# Exploring a minibinder's interface with a CopY family regulator

The target is a bacterial CopY family transcriptional regulator.

Target sequence: MSSEAKGLSRREREILEALYRLGRASAVEIREEMESPPSNTAVRTLLTILVDKGHVRFAQEGAKYIYEPVVPRDEMAKNVISGVVDTFFGGSIERVVATLVNSQESKLSDEQISRLEKIIEQAKREGK

Starting minibinder sequence: NDDDDDELLLFVELVFKLLATLISATRRAVARDGSDASRRAFNAASEYFFFFYAFYRSQPRLRRRSRRLPRRFRLLYRFAFQ

Here is the predicted structure of the unmutated complex.
């Protein structure tokens, strides 16, 4: 079992959050966005780790590298929802709905049920 | 526009409810059997929660209203990643 099974480190998460706020940024710009950042060298090392993990990509623009999230901010919600449905529910939206309806954590409100119904209805109209 | 923001916030809350349910269920599975499969499932649920929470915090419209996210989800983020 490697440390990768634990997920992202605290500093890796802080860099990703900064990068999502910036969209596209140099390592210096990312560091400046962080609240109590580590050294410039540490930020560059962490960015390399995030690239290796597939969360960040970069391109050279002039004399410096510009970093961006592999999954763009405006696609993140869809990516998470798709990943959850595939990983935990075998691709079945019905099982997702059943889980939410039967959850002991929180009871669904009538408004939340109505929202789920609208999402399903819209997907049917769009042939999804 | 306030109606559009409220609709988006309700959607975000539904997704957080789903993720919280998955984190709780997978945490219980880890406690029950301690298997590598259970730990991988818990880690996956936790990472999906992190990415969705990061999305939520990064949205310009939602940053204006971020104080409306229920306290339990803010605490879950801190608990999961402390």
């Amino acid at each position: 079992m490697s440390s990768e099974a634990k997920g992202l480190s605290r500093r890796e998460r802080e860099i990703l959050e900064a990068l999502y706020r910036l969209g596209r940024a140099s390592a210096v710009e990312i560091r400046e966005e962080m609240e109590s950042p580590p050294s410039n060298t540490a930020v560059r090392t962490l960015l390399t780790i995030l690239v290796d993990k597939g969360h960040v990509r970069f391109a050279q623009e002039g004399a410096k590298y510009i970093y961006e999230p592999v999954v763009p901010r405006d696609e993140m919600a869809k990516n998470v929802i798709s990943g959850v449905v595939d990983t935990f529910f075998g691709g079945s939206i019905e099982r997702v709905v059943a889980t939410l309806v039967n959850s002991q954590e929180s009871k669904l409100s009538d408004e939340q049920i109505s929202r789920l119904e609208k999402i399903i209805e819209q997907a049917k109209r769009e042939g999804k | 526009n306030d109606d559009d923001d409220d609709e988006l916030l309700l959607f975000v809350e539904l997704v957080f409810k789903l993720l919280a349910t998955l984190i709780s269920a997978t945490r219980r599975a880890v406690a029950r059997d301690g298997s590598d499969a259970s730990r991988r499932a818990f880690n996956a649920a936790s990472e999906y929660f992190f990415f969705f929470y990061a999305f939520y915090r990064s949205q310009p419209r939602l940053r204006r209203r971020s104080r409306r996210l229920p306290r339990r989800f803010r605490l879950l983020y801190r608990f999961a990643f402390q």

Every structure and every effect on binding described here comes from computation, with nothing measured in the lab.

## 1. A41G

We begin on the binder's second helix, where A41 just grazes target F88. With glycine there, predicted binding is essentially unchanged, so the starting design remains the incumbent, the one to beat. The faint contact survives, although binder N43 slips off target K6. The alanine's methyl group apparently contributes little.

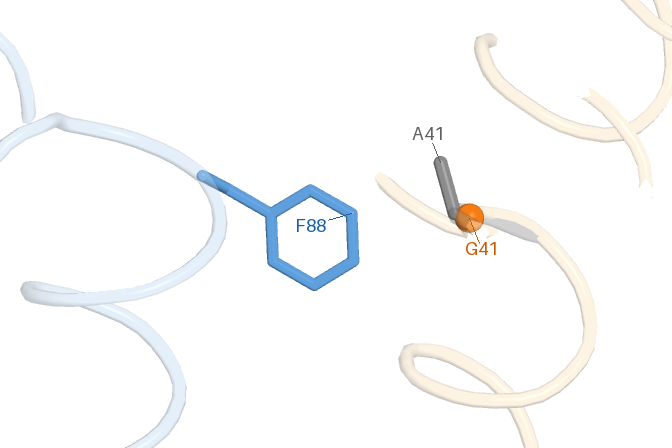
A41G beside target F88, with the old side chain in gray, the new one in orange and target residues in blue. Dashes in these pictures mark polar contacts in a single prediction; the text goes by what most predictions agree on, which may be fewer bonds.

## 2. E47Y

Further along that helix, binder E47 lightly brushes target G7 and L8. Tyrosine makes no real difference to predicted binding, and we keep glutamate. The ring reaches target H55, but binder N43 leaves target K6 and binder Y48 loses its hydrogen bond to the backbone of target G83. These changes may cancel out.

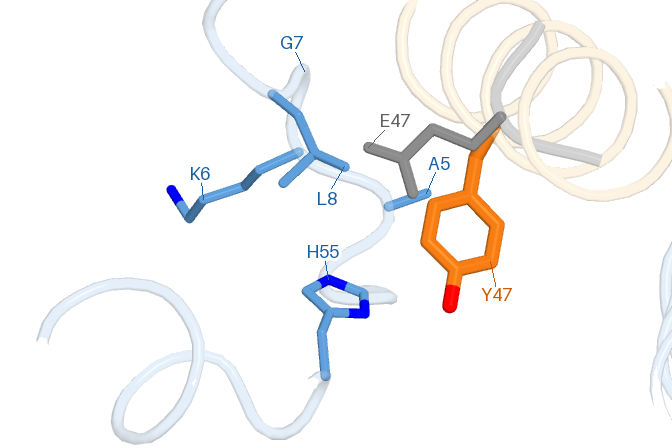
E47Y with target A5, K6, G7, L8 and H55.

## 3. F51G

Binder F51, also on helix 2, rests against target L8, H55 and M76. The glycine variant is predicted to bind far worse and is set aside. Glycine only skims the patch, and binder F50, F55 and S58 each lose a contact, despite new ones forming elsewhere. Removing the ring probably leaves a hydrophobic gap, and glycine's flexibility may loosen the helix too.

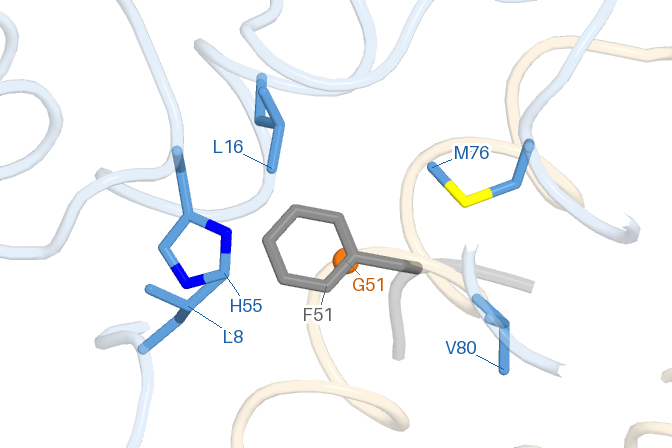
F51G with target L8, L16, H55, M76 and V80.

## 4. K17H

On helix 1, binder K17 lies along target S106 and L108 and hydrogen-bonds to target Q112 and the K107 backbone. Histidine leaves predicted binding about where it was, so lysine stays. The new side chain still touches both loop residues, but its hydrogen bond goes to the backbone of target S106. This loop seems to accept more than one polar partner.

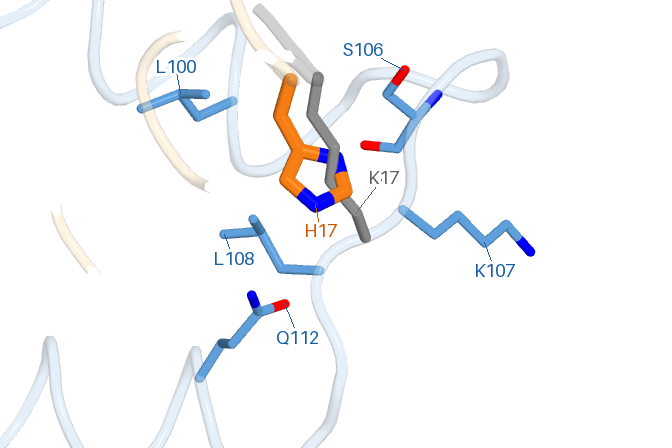
K17H with target L100, S106, K107, L108 and Q112.

## 5. L10F+N43R

Binder L10, on helix 1, has no consistent contact with the target, while N43, on helix 2, leans on target K6. Together the replacements give a predicted gain, and this variant becomes the incumbent.

F10 settles against target Q112, R115 and I119. R43 touches target G7 and hydrogen-bonds to the A5 backbone, and binder T21 now also nestles against target S103. Both larger side chains plausibly extend the interface, but we cannot divide the credit between them.

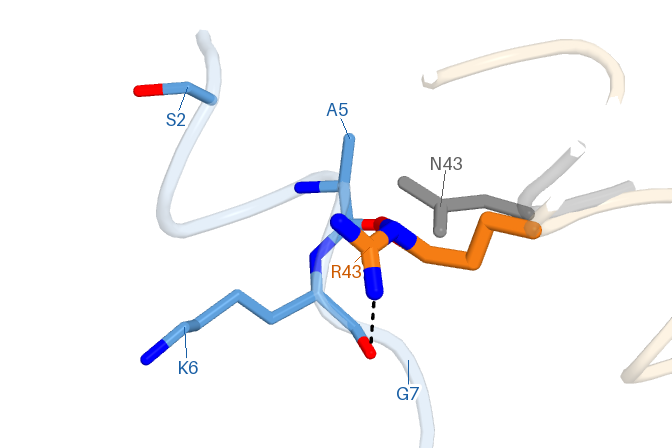
The N43R replacement with target S2, A5, K6 and G7.

## 6. R43V+F51D

Binder R43 holds target A5 and G7, and F51 covers target L8, L16, H55 and M76. Predicted binding is weaker with this pair, and neither is kept. V43 makes no lasting contact, D51 retains only target M76, and binder F52, Y77 and F81 lose interactions, though a few others appear. Aspartate is a poor chemical match for a largely hydrophobic patch, but the shortening at position 43 may share the blame.

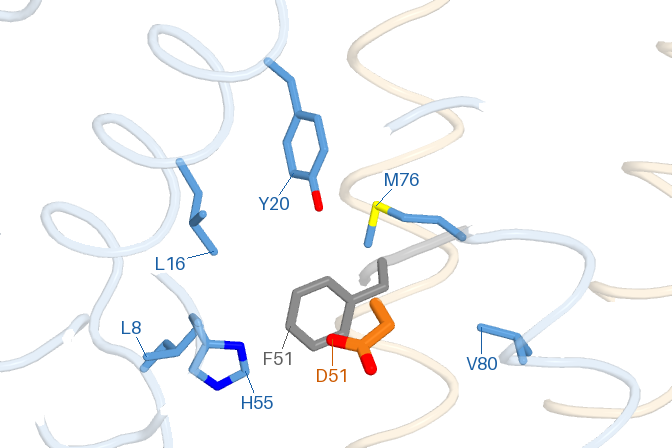
The F51D replacement with target L8, L16, Y20, H55, M76 and V80.

## 7. E13I

Back on helix 1, binder E13 sits at the fringe of target Q112. Isoleucine is expected neither to help nor to hurt, and the incumbent stands. Its contact is just as tenuous, which suggests that a hydrophobic side chain finds little to bury here.

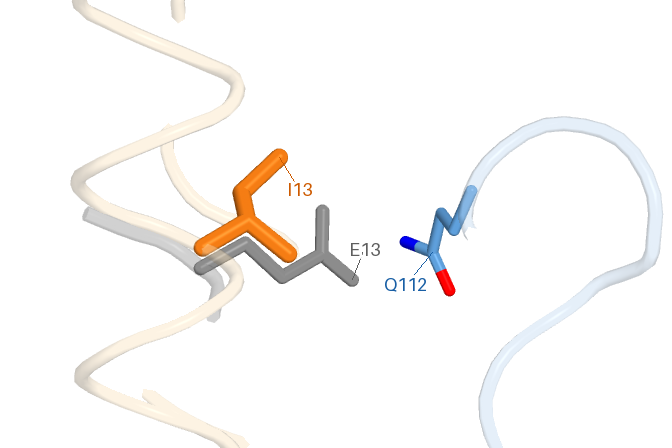
E13I beside target Q112.

## 8. A44M+F51G

Both positions are on helix 2: binder A44 meets target F88, and F51 covers target L8, L16, H55 and M76. The result is a large predicted loss, and the variant is dropped. M44 touches target T87 instead of F88, while G51 hardly reaches target M76. Since F51G alone was very costly earlier, it could account for this result, leaving methionine's own effect unknown.

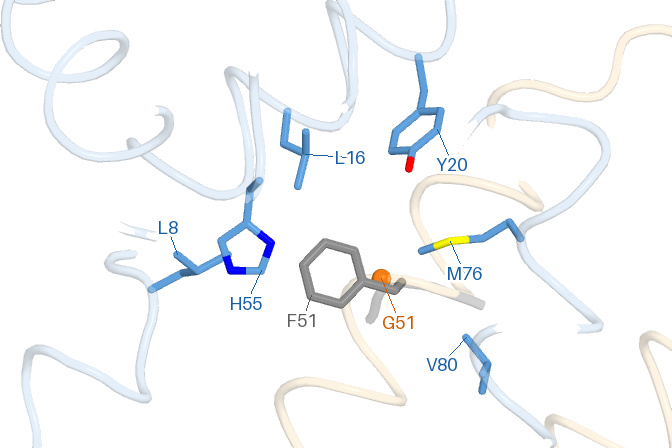
The F51G replacement with target L8, L16, Y20, H55, M76 and V80.

## 9. A45E+E47P

Again on helix 2, binder A45 sits against target F88, and E47 brushes target G7 and L8. This variant is predicted to bind much worse and goes no further. It cannot be placed reliably on the target, so we have no new contacts to read. Glutamate may crowd a charge against the aromatic ring, and proline may disrupt the helix. Either could be enough.

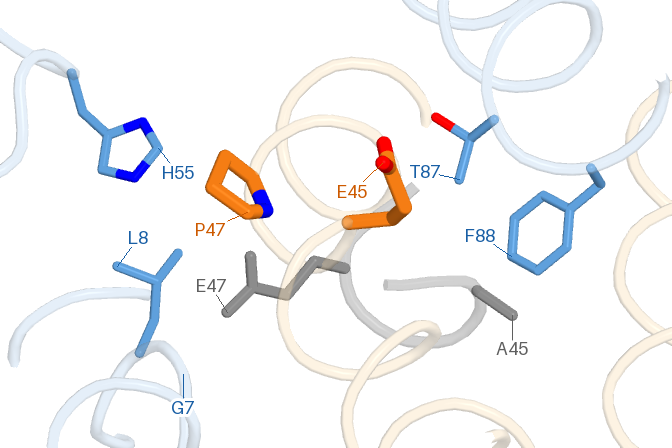
A45E+E47P laid onto the earlier design's pose, with target G7, L8, H55, T87 and F88.

## 10. A25S

Binder A25, on helix 1, has no regular partner on the target. With serine, predicted binding is about the same, and alanine is retained. Serine finds no partner either, so its hydroxyl presumably has nothing to offer the interface.

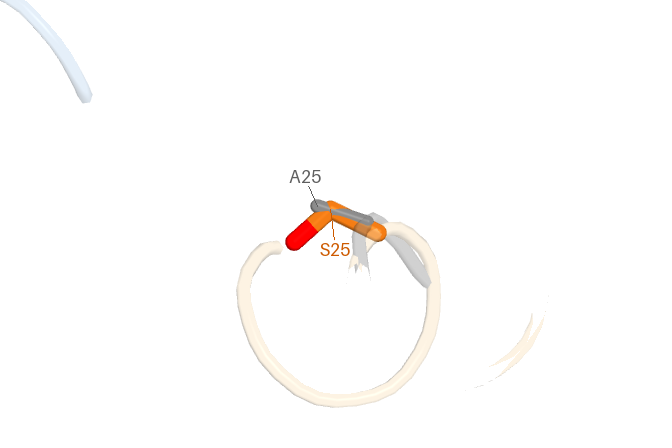
A25S, with no target residue close enough to draw.

## 11. F55W

Binder F55, on helix 2, lies over target M76 and A77. Tryptophan is predicted to bind better, and we carry it forward in the new incumbent. It touches the same residues, so the contacts alone do not explain the gain. The broader indole ring may simply cover this hydrophobic surface more fully.

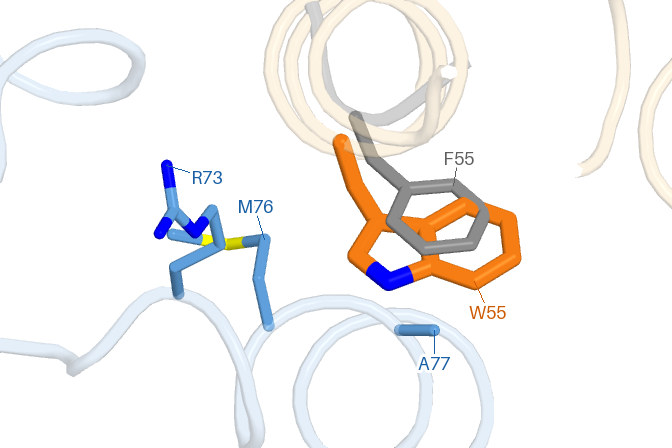
F55W with target R73, M76 and A77.

## 12. V15K+F50Y

Binder V15, on helix 1, meets target I81, while F50, on helix 2, fits against target L8, R13, L16 and E17. Predicted binding is sharply reduced, and the incumbent holds. No trustworthy arrangement of the complex emerges. Lysine would bring charge into a hydrophobic contact, and tyrosine's hydroxyl might lack room or a partner, but we cannot separate the two.

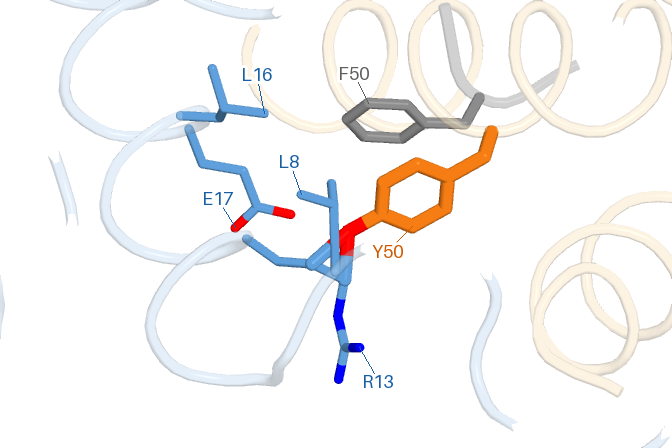
The F50Y replacement with target L8, R13, L16 and E17.

## 13. L22F+A80L

Binder L22, on helix 1, is tucked against target F88 and F89, whereas A80, on helix 4, makes no persistent contact. The pair is expected to hurt badly and is discarded.

F22 keeps both aromatic partners, and L80 stays clear of the target. Binder L18 trades target T99 for V84, while L19 and W55 add contacts. None of this clearly explains so large a drop. The extra bulk at either position might disturb how the binder's helices sit.

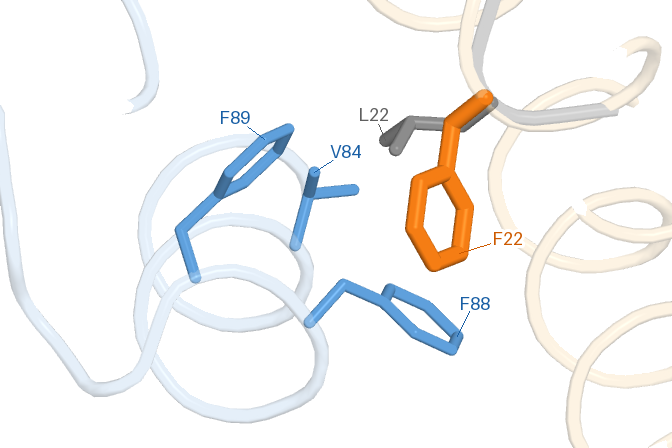
The L22F replacement with target V84, F88 and F89.

## 14. A20R

Binder A20, on helix 1, only just reaches target S106. With arginine, predicted binding is improved, and this variant takes over as the incumbent.

R20 hydrogen-bonds to target S106 and the E105 backbone. On helix 2, binder R43 adds a bond to the backbone of target K6, and E47 settles onto target G7 and L8. Arginine's length and hydrogen-bond donors likely let it engage a polar loop that alanine could not.

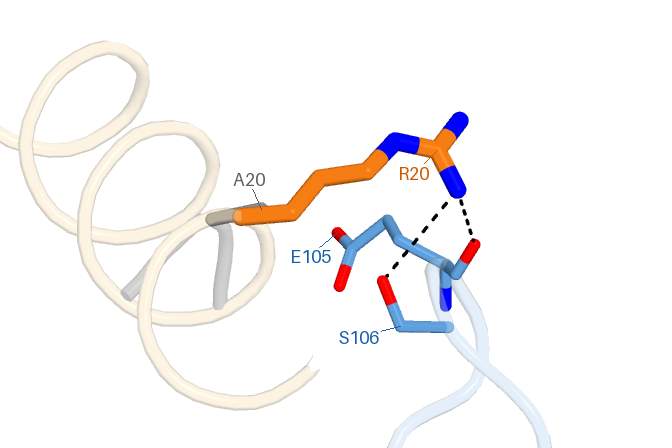
A20R with target E105 and S106.

## 15. L22S

We return to binder L22 and its partners, target F88 and F89. Serine brings a predicted loss, so leucine remains. S22 touches only target F88, and binder A44 loses that ring. Binder K17 and T21 also give up hydrogen bonds to target Q112 and S103, while D6 and L19 gain contacts. A small polar side chain probably underfills this aromatic corner, letting the helix shift.

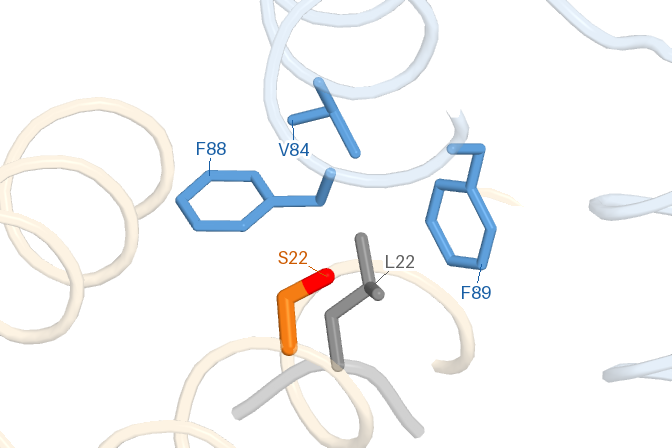
L22S with target V84, F88 and F89.

## 16. S58D

On helix 2, binder S58 rests against target R73. Predicted binding is effectively unchanged with aspartate, and we stay with serine. D58 does form a salt bridge with target R73, but binder A54 loses touch with target Y20. That loss, or the cost of drawing charges out of water, may offset the new pairing.

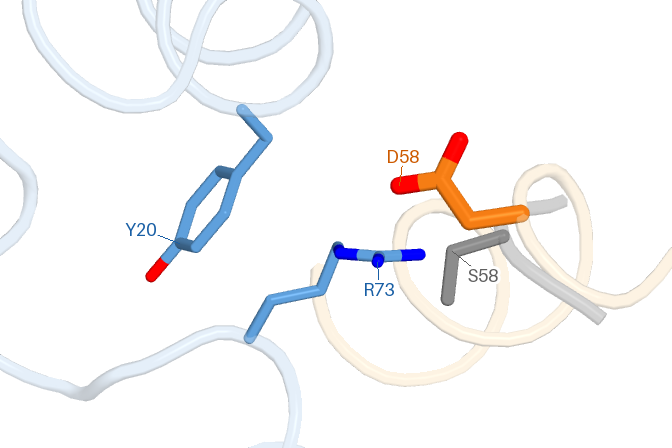
S58D with target Y20 and R73.

## 17. Y77F

Binder Y77, on helix 4, hydrogen-bonds to target R13 in the incumbent. The phenylalanine variant is predicted to bind worse and is not adopted. F77 has no stable contact, and binder F10, K17 and R43 each lose an interaction as well. Because only the hydroxyl has been removed, its hydrogen bond is the likely source of tyrosine's advantage.

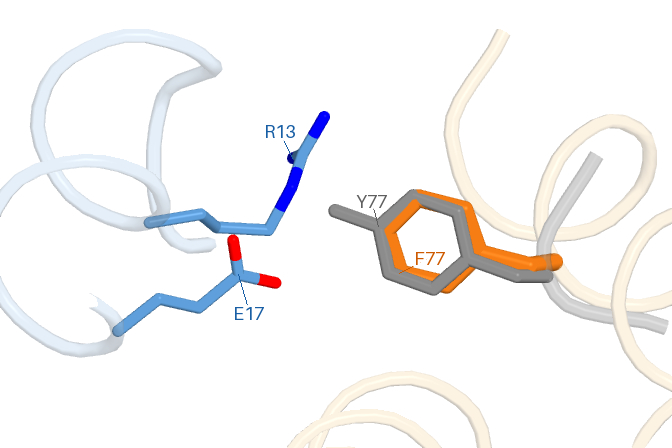
Y77F with target R13 and E17.

## 18. F51G+F52L

These binder residues are neighbors on helix 2. F51 now contacts target L8, L16, Y20 and H55, and F52 contacts target A77 and V80. Predicted binding is far weaker, so both phenylalanines stay. G51 merely grazes target M76 and V80, and L52 holds only target A77. Binder L18 and W55 pick up contacts without rescuing the variant. Losing the ring at position 51 could again suffice, so leucine cannot be judged separately.

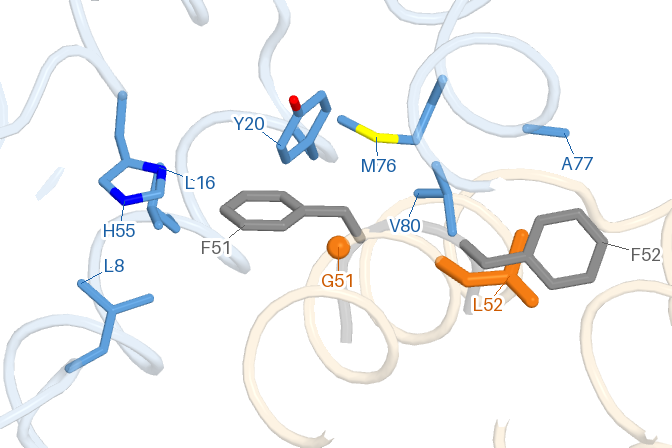
F51G+F52L with target L8, L16, Y20, H55, M76, A77 and V80.

## 19. F81V

Binder F81, on helix 4, lies against target R13. Valine is expected to hurt, and the incumbent is retained. V81 no longer engages the target, binder R43 and E47 lose contacts along target K6, G7 and L8, and binder R57 comes close to the like-charged target R21. A flat aromatic ring suits an arginine side chain, and valine is probably too short to substitute.

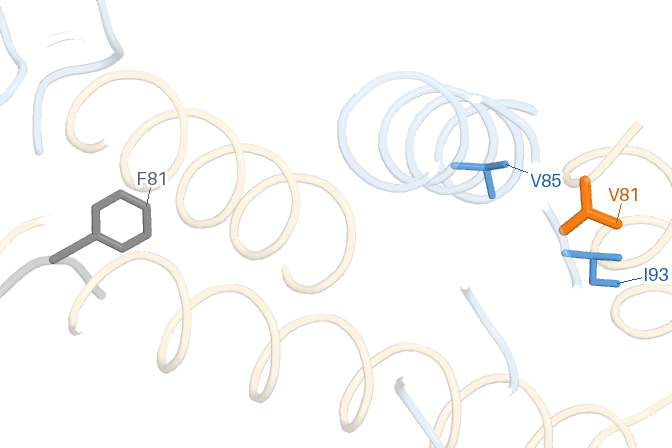
F81V with the old binder laid onto the new pose, showing target V85 and I93.

## The resulting design

The best design overall comes from variant 14 and carries L10F+A20R+N43R+F55W. It is predicted to bind far better than the starting design, and its interface is modelled with confidence.

Final sequence: NDDDDDELLFFVELVFKLLRTLISATRRAVARDGSDASRRAFRAASEYFFFFYAWYRSQPRLRRRSRRLPRRFRLLYRFAFQ

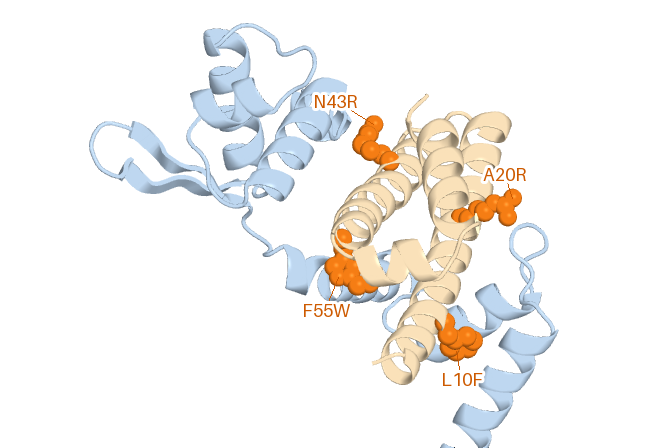
The whole final complex, with the target in pale blue, the binder in pale orange and side chains that differ from the start as orange spheres.

## What this target wants

The predictions favor a hydrophobic center supplied by binder helices 1 and 2. The clearest case is the aromatic ring at binder position 51, against target L8, L16, Y20 and H55: every variant lacking it is predicted to bind worse. Tryptophan is preferred over phenylalanine at binder position 55, above target M76 and A77, and leucine is the best residue tried at 22, beside target F88 and F89. Binder F11, V15, L18, A44, A45, Y48, F50 and F52 complete this surface in the model, although none is tested alone.

Around that center, the predictions favor side chains that can reach a specific partner. Binder R20 bonds to the loop at target E105 and S106, while the hydroxyl of binder Y77 and the ring of F81 both engage target R13. Binder F10, near target I119, and R43, along the backbone of target A5 and K6, are supported as a pair.

The replacements tried singly at binder positions 13, 17, 25, 41, 47 and 58 have little predicted effect, even when one adds a salt bridge. What the predictions discourage is shrinking the side chains at binder positions 22, 51 and 81, or removing the hydroxyl at 77. With less certainty, because these replacements came in pairs, they also argue against charge in the hydrophobic center, proline within helix 2, and extra bulk at binder positions 22 and 80 together.